# Side-chain substitutions in a minibinder for a PIN family toxin

The target was a PIN family protein from Chloroflexota, the toxin component of a toxin-antitoxin system. Its binding site was largely helical, mixing positively charged side chains with hydrophobic patches.

Target sequence: MKPGEGRLMRAVIDINILLRMAANGEHSPLMIAWMESRFQLFLSDEIMEELEIVLKRPGIQRFVRGRRGDQFKGTLRERAAFVKPAGEAPRCRDPKDDVVLATAVSAQADFLVTADKDLYDDPELVAQMHELGIQVVLPPAFLRQLPEK

The starting minibinder, 66 residues long: QPLTPAEQERQAYRRELQGEFLRILRENPEGGGMSADEAVKLFMDSFGIAPDAEAALKQLYDRVKQ

In silico complex, binder last:
């Protein structure tokens, strides 16, 4: 391979997977990869606002305990790149994910990392995102595609 | 016959969920009064996990109780 050809993979990660990163902390392979700068994480203020709401839910607080939620939010604000969601983006059957799709389009993401079947198991949506250069992937598939180190 | 790429991704995802749930079980031992069904449901509802993972998570919970 040619030296100097690597660029950092650009990813948007859906909110439920962000929550699992917060819950697992240093045991999360996505958190580890992110902290090691193996990819660049993109967010929008809209995703951040929804994450803040969900982190207050009692069910979530049983898994994201103590200061972990606040520490994770701080890390996101310091290390993630923030973009405004695109005005035109492929749409999901469930509009709750429209913001994540629009953020991925605006970020020109290489990957949208999700476990939502309305996203990864919708062939027309996957094809539309692929036309824009965005692969819709589950977390293990995303991790396998990252350069080592 | 080998798994398709899509089947491989789903299998890897289920292993990821099982590992996360196992860690939670080890960190929150039985003393909170939850049944296996309650613990699996709380995990799935909290993280928006699709219902097709439920059986595997319940089987893991039962093995850990052994």
């Amino acid at each position: 391979m040619k030296p100097g050809e690597g660029r950092l993979m650009r990813a948007v990660i859906d909110i439920n997977i962000l929550l699992r990163m917060a819950a697992n902390g240093e045991h999360s392979p996505l958190m580890i990869a992110w902290m090691e700068s193996r990819f660049q994480l993109f967010l929008s203020d809209e995703i951040m606002e929804e994450l803040e709401i969900v982190l207050k839910r009692p069910g979530i607080q049983r898994f994201v305990r103590g200061r972990r939620g606040d520490q994770f939010k701080g890390t996101l604000r310091e290390r993630a790149a923030f973009v405004k969601p695109a005005g035109e983006a492929p749409r999901c059957r469930d509009p709750k994910d429209d913001v994540v799709l629009a953020t991925a389009v605006s970020a020109q993401a290489d990957f949208l990392v999700t476990a939502d079947k309305d996203l990864y198991d919708d062939p027309e949506l996957v094809a539309q995102m692929h036309e824009l250069g965005i692969q819709v992937v589950l977390p293990p598939a995303f991790l396998r595609q990252l350069p080592e180190k | 016959q080998p798994l398709t790429p899509a089947e491989q991704e789903r299998q890897a995802y289920r292993r990821e969920l099982q590992g996360e749930f196992l860690r939670i079980l080890r960190e929150n031992p039985e003393g909170g009064g939850m049944s296996a069904d309650e613990a699996v449901k709380l995990f799935m509802d909290s993280f928006g996990i699709a219902p097709d993972a439920e059986a595997a998570l319940k089987q893991l919970y039962d093995r850990v109780k052994q």

All structures and binding outcomes here were computational estimates, and none was measured.

At the start, binder helix 1 ran past target R20 and N24 and a patch spanning L138 to A141, while binder helix 3 lay against the surface around target F63. Each step changed the working design, meaning the best variant so far, and was compared with it.

## Step 1: E9Q and F47Q

Binder E9 rested on target L138 and A141, and binder F47 on target L19, R20, A23 and F63. With both changed to glutamine, predicted binding was far weaker than that of the starting design.

No reliable pose emerged. Putting a polar amide in place of F47's ring may have been costly, but the two effects could not be separated. Neither substitution was kept.

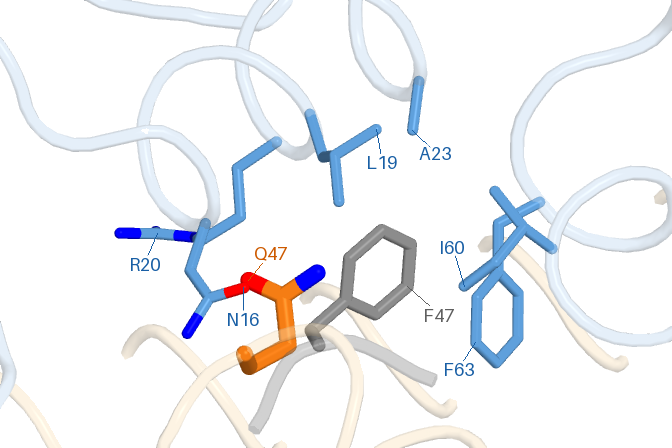
F47Q beside target L19, R20, A23 and F63, with the old side chain gray, the new one orange and target residues blue. Dashes in these pictures mark polar contacts in a single prediction; the text counts only contacts that most of the models share.

## Step 2: G31I

G31, in binder helix 2, had no consistent contact with the target. After G31I, the binder was predicted to bind far more tightly.

The isoleucine settled against target F63, and binder N28 gained a hydrogen bond to target R65. A branched hydrocarbon probably covered aromatic surface that glycine could not reach. G31I entered the working design.

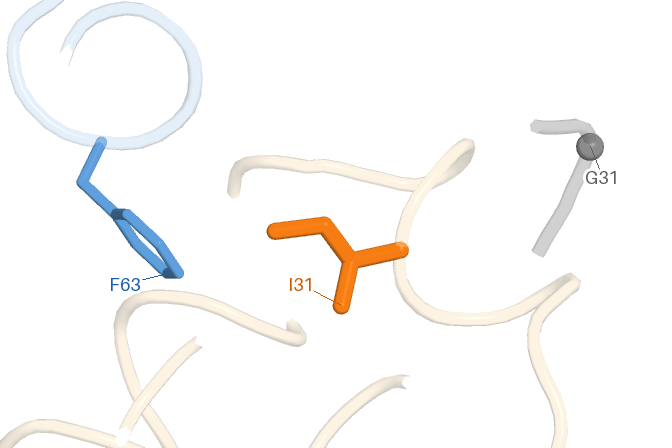
G31I beside target F63, with the old binder laid onto the new pose.

## Step 3: E20T

E20, in binder helix 1, formed a salt bridge with target R20 and a hydrogen bond with target N24. The E20T variant showed a loss in computed affinity.

Threonine preserved the hydrogen bond, but the salt bridges from both binder E20 and E16 to target R20 disappeared. It was probably too short to engage the arginine, and glutamate stayed.

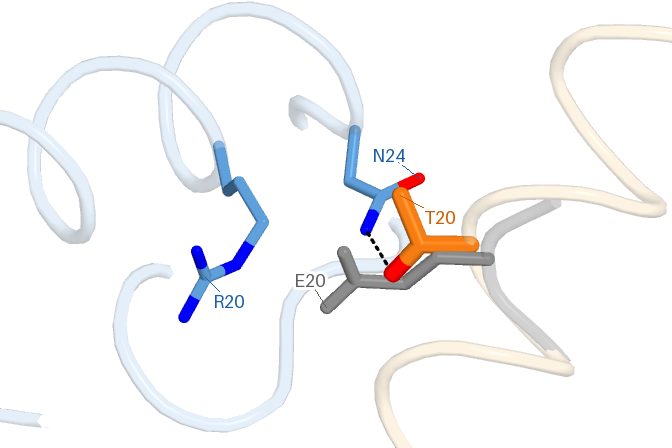
E20T with target R20 and N24.

## Step 4: L42F

L42, in binder helix 3, leaned on target F63. The L42F form was predicted to grip the target less tightly.

Phenylalanine touched target G59 and R62 as well as F63, so the contacts alone did not explain the decline. The larger ring may have fitted awkwardly. Leucine was retained.

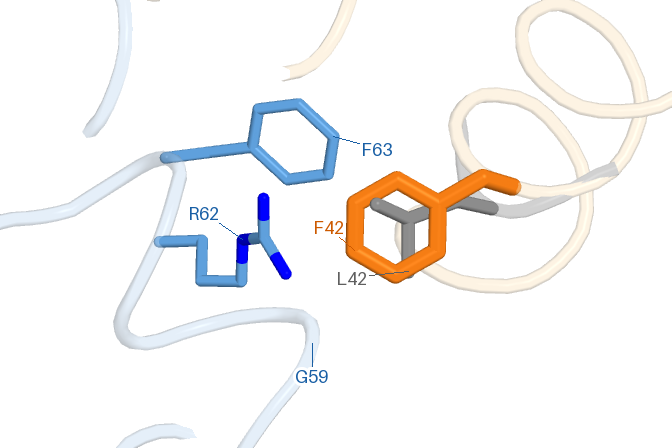
L42F with target G59, R62 and F63.

## Step 5: F47L

In the working design, F47 on helix 3 nestled among target L19, R20, A23, I60 and F63. With F47L made, binding was expected to be comparable.

Leucine still reached target L19, R20 and F63, apparently enough of the patch. Binder G48 and I49 picked up contacts, while binder E9 lost a salt bridge to target R144. The substitution was not adopted.

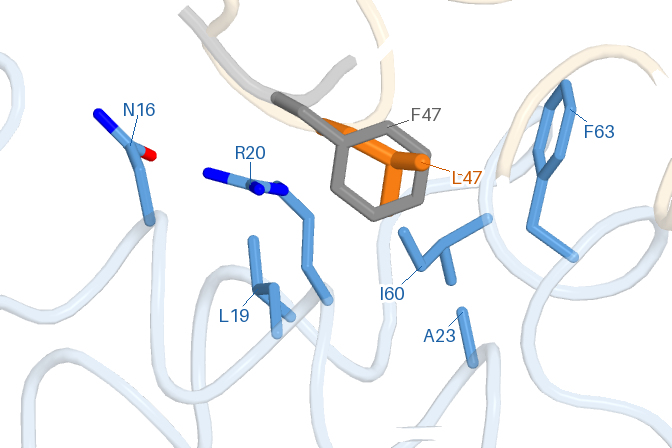
F47L among target L19, R20, A23, I60 and F63.

## Step 6: L42V and F43E

Binder neighbors L42 and F43 both touched target F63. For the variant carrying L42V and F43E, modelled binding was far weaker than that of the working design.

The binder could not be placed with confidence. Shortening one hydrophobic side chain and giving the next a charge plausibly disrupted packing around target F63, though neither could be blamed alone. Both were dropped.

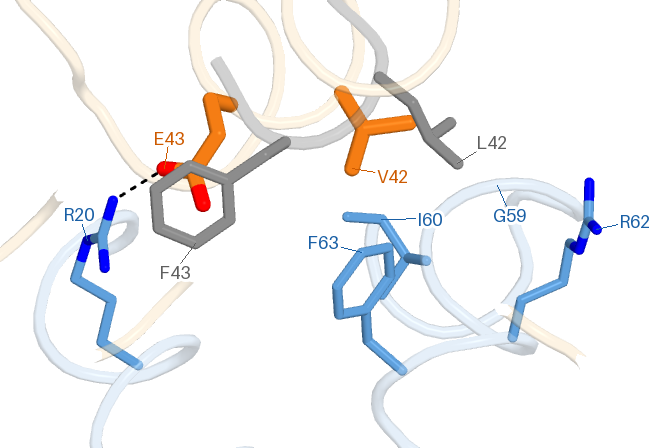
L42V and F43E near target R20, G59, I60, R62 and F63.

## Step 7: E16M

E16, in binder helix 1, made a salt bridge with target R20. After E16M, the binder was expected to bind more tightly.

Methionine lay against target P139 and P140, whose nonpolar rings likely suited its flexible, hydrophobic chain. Binder E20 still paired with target R20 but lost its hydrogen bond to N24, and binder E27 gained a salt bridge to target R68. E16M was carried forward.

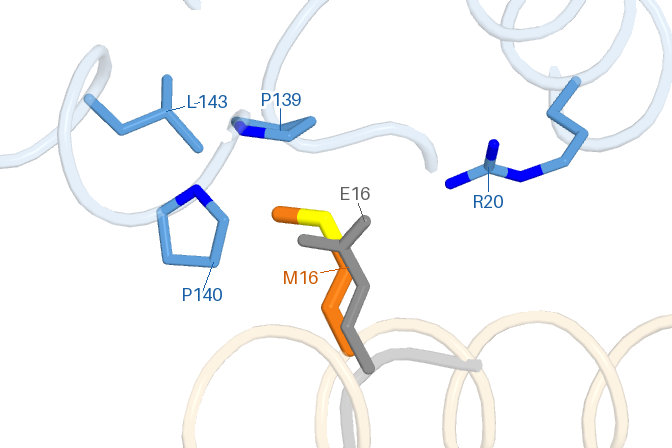
E16M with target R20, P139 and P140.

## Step 8: E30D

E30, in binder helix 2, paired with target R62. Assessed against the target, E30D gave essentially no change in predicted affinity.

Aspartate formed salt bridges with both target R62 and R65. The added pairing may have been worth little because water competes for surface charges. The working design kept E30.

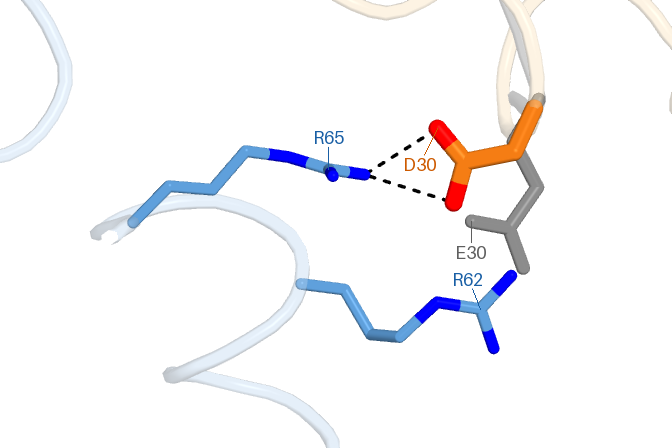
E30D with target R62 and R65.

## Step 9: E20Y

Binder E20 lay against target R20 and N24, forming a salt bridge with the arginine. The E20Y form held the target far less tightly in the prediction.

Tyrosine extended to target S28 and P29 but gave up the salt bridge. Binder Y13 also stopped packing against target R20, as did binder F43 against target F63, suggesting that the bulky ring disturbed the wider interface. It was set aside.

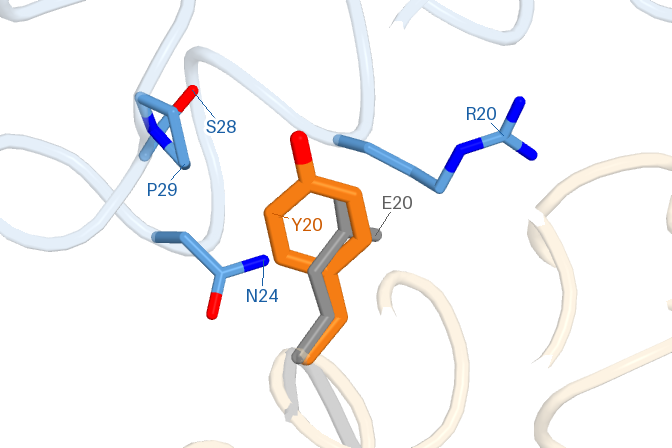
E20Y with target R20, N24, S28 and P29.

## Step 10: F47V

Binder F47 contacted target L19, R20, I60 and F63, with a backbone hydrogen bond to target N16. With valine substituted, binding was predicted to be far poorer.

Valine touched only target R20. Unlike leucine, it seemed too short to span the patch, so being hydrophobic was not enough. F47 remained.

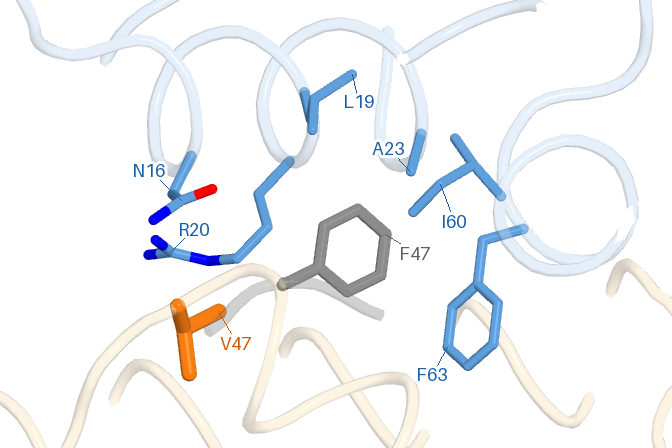
F47V among target N16, L19, R20, I60 and F63.

## Step 11: Y13W

Y13, in binder helix 1, hydrogen-bonded to target R20 and sat against that residue, A115, L138, P139 and P140. The Y13W variant's computed binding was far weaker than that of the working design.

Tryptophan touched the same residues without the hydrogen bond, and binder E27 and E30 lost their salt bridges. Tyrosine's hydroxyl and smaller ring probably matched this spot better, and it was retained.

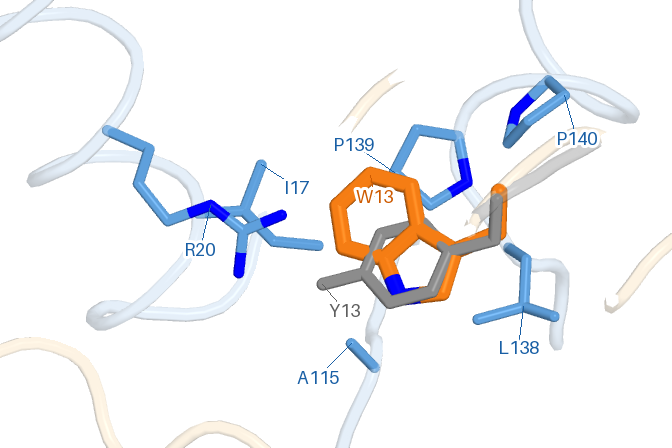
Y13W with target R20, A115, L138, P139 and P140.

## Step 12: L22S and L60A

Neither L22 in binder helix 1 nor L60 in helix 4 made lasting contact with the target. After L22S and L60A together, the binder was predicted to bind more tightly.

The new residues also stayed off the interface. Binder N28 gained a hydrogen bond to the backbone of target R62 and contact with R65, while binder E27 lost its salt bridge. The helices may have settled differently, but the contacts offered no direct explanation, and neither substitution was tested alone. Both joined the working design.

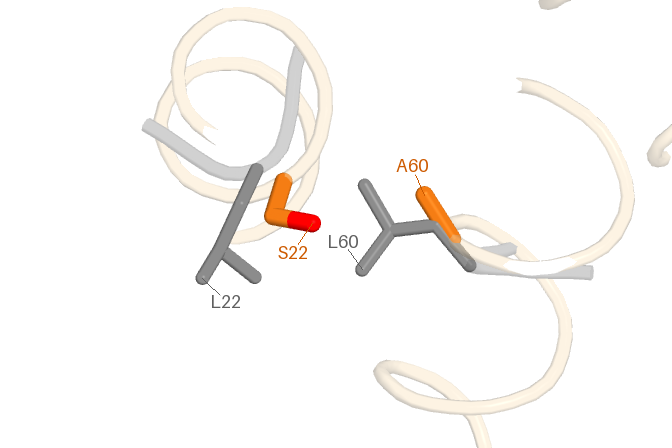
L22S and L60A, with no target residue close enough to be drawn.

## Step 13: S35T and S46N

Binder S35 sat in a loop without a regular target partner, while S46 in helix 3 touched target F63. The variant with S35T and S46N showed about the same computed affinity.

Threonine remained unengaged. Asparagine added contacts with target G59 and I60, including a hydrogen bond to the latter's backbone, perhaps only repaying the cost of shedding water. Neither was kept.

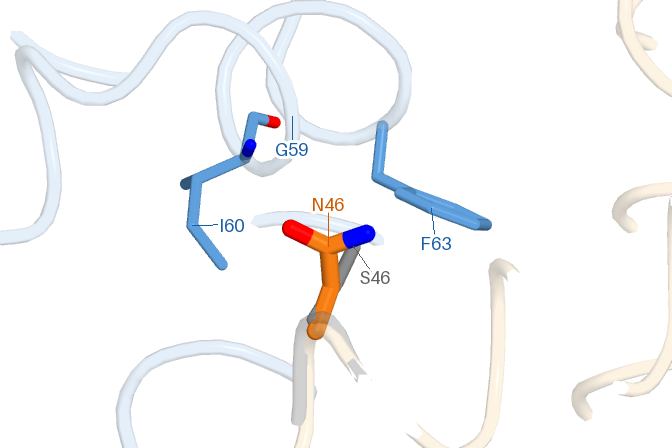
S46N with target G59, I60 and F63.

## Step 14: E20D and F43L

Binder E20 paired with target R20 and touched N24, while binder F43 met target F63. The form with E20D and F43L was modelled as gripping less tightly.

Both smaller residues kept those partners, but binder N28 and E30 lost interactions with target R62. Either substitution might have shifted the binder, and the pair was discarded.

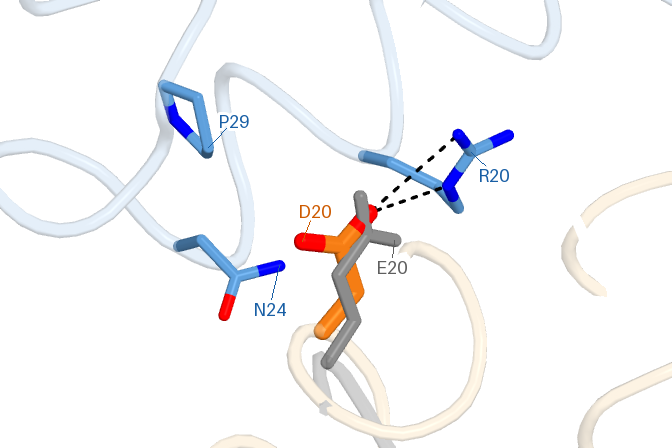
E20D with target R20, N24 and P29.

## Step 15: E20Q

Binder E20 still held its salt bridge to target R20, alongside target N24. With E20Q made, binding was expected to be similar.

Glutamine hydrogen-bonded to target R20 and made a backbone hydrogen bond with N24, although binder R23 lost its own bond to that asparagine. Length and hydrogen bonding thus seemed more important here than charge. The working design was unchanged.

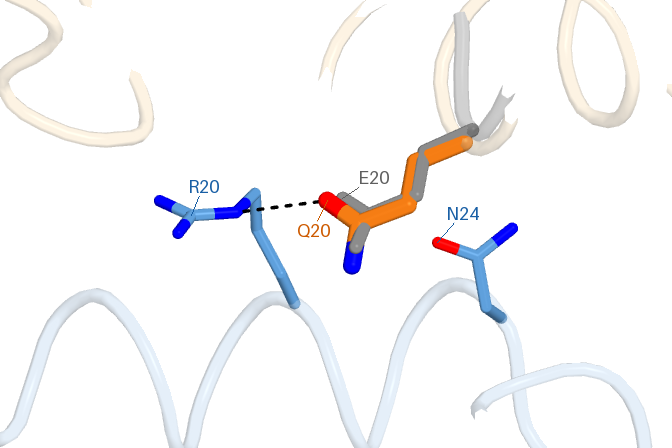
E20Q with target R20 and N24.

## Step 16: E27L

E27, in binder helix 1, only grazed target H27. Predicted binding of the E27L variant was on par with that of the working design.

Leucine made equally faint contact, suggesting a peripheral position with little preference between the two. It was not carried forward.

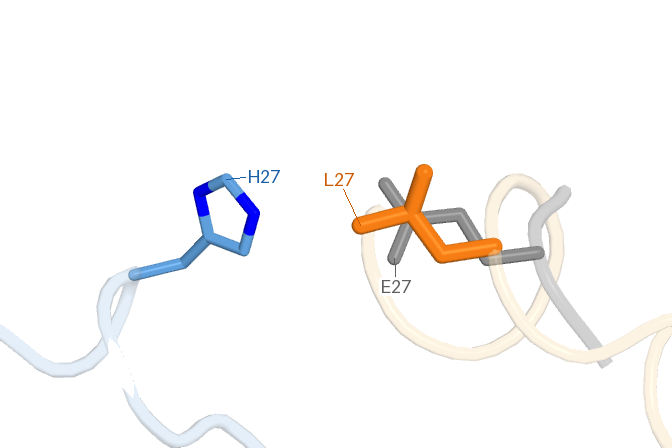
E27L beside target H27.

## The final design and what the target wants

The best design combined G31I, E16M, L22S and L60A, and its predicted binding was far stronger than that of the start.

Final sequence: QPLTPAEQERQAYRRMLQGEFSRILRENPEIGGMSADEAVKLFMDSFGIAPDAEAALKQAYDRVKQ

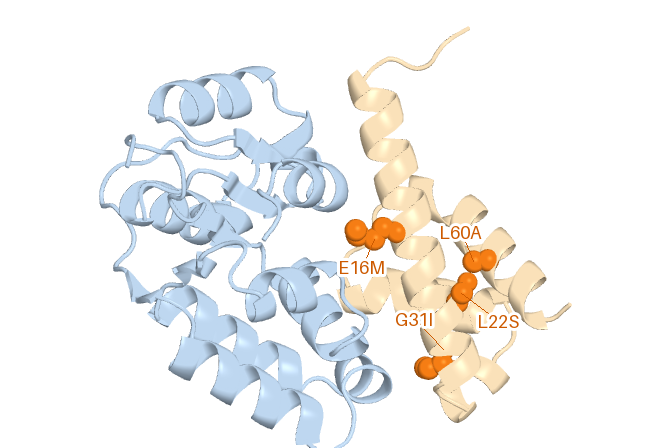
The final complex, with the target pale blue, the binder pale orange and side chains that differ from the start as orange spheres.

The predictions favored hydrophobic cover around target F63, supplied by binder I24, I31, L42, F43 and F47. Isoleucine at position 31 brought the largest improvement. Position 47 needed a nonpolar side chain with enough reach, either phenylalanine or leucine, while position 42 preferred leucine to phenylalanine.

Along binder helix 1, they favored tyrosine at 13, hydrogen-bonded to target R20, and methionine at 16, against target P139 and P140. Binder position 20 did best with glutamate or glutamine, both slender, polar and able to engage target R20 and N24. Away from the interface, binder S22 and A60 were favored as a pair.

The substitutions to avoid, by these predictions, were valine at 47, tryptophan at 13, and threonine or tyrosine at 20. Pairs that put a polar or charged residue at 43 or 47 also fared badly, and E20D with F43L was disfavored too. Extra contacts alone were a poor guide: the predictions favored side chains whose size and chemistry both matched the surface they faced.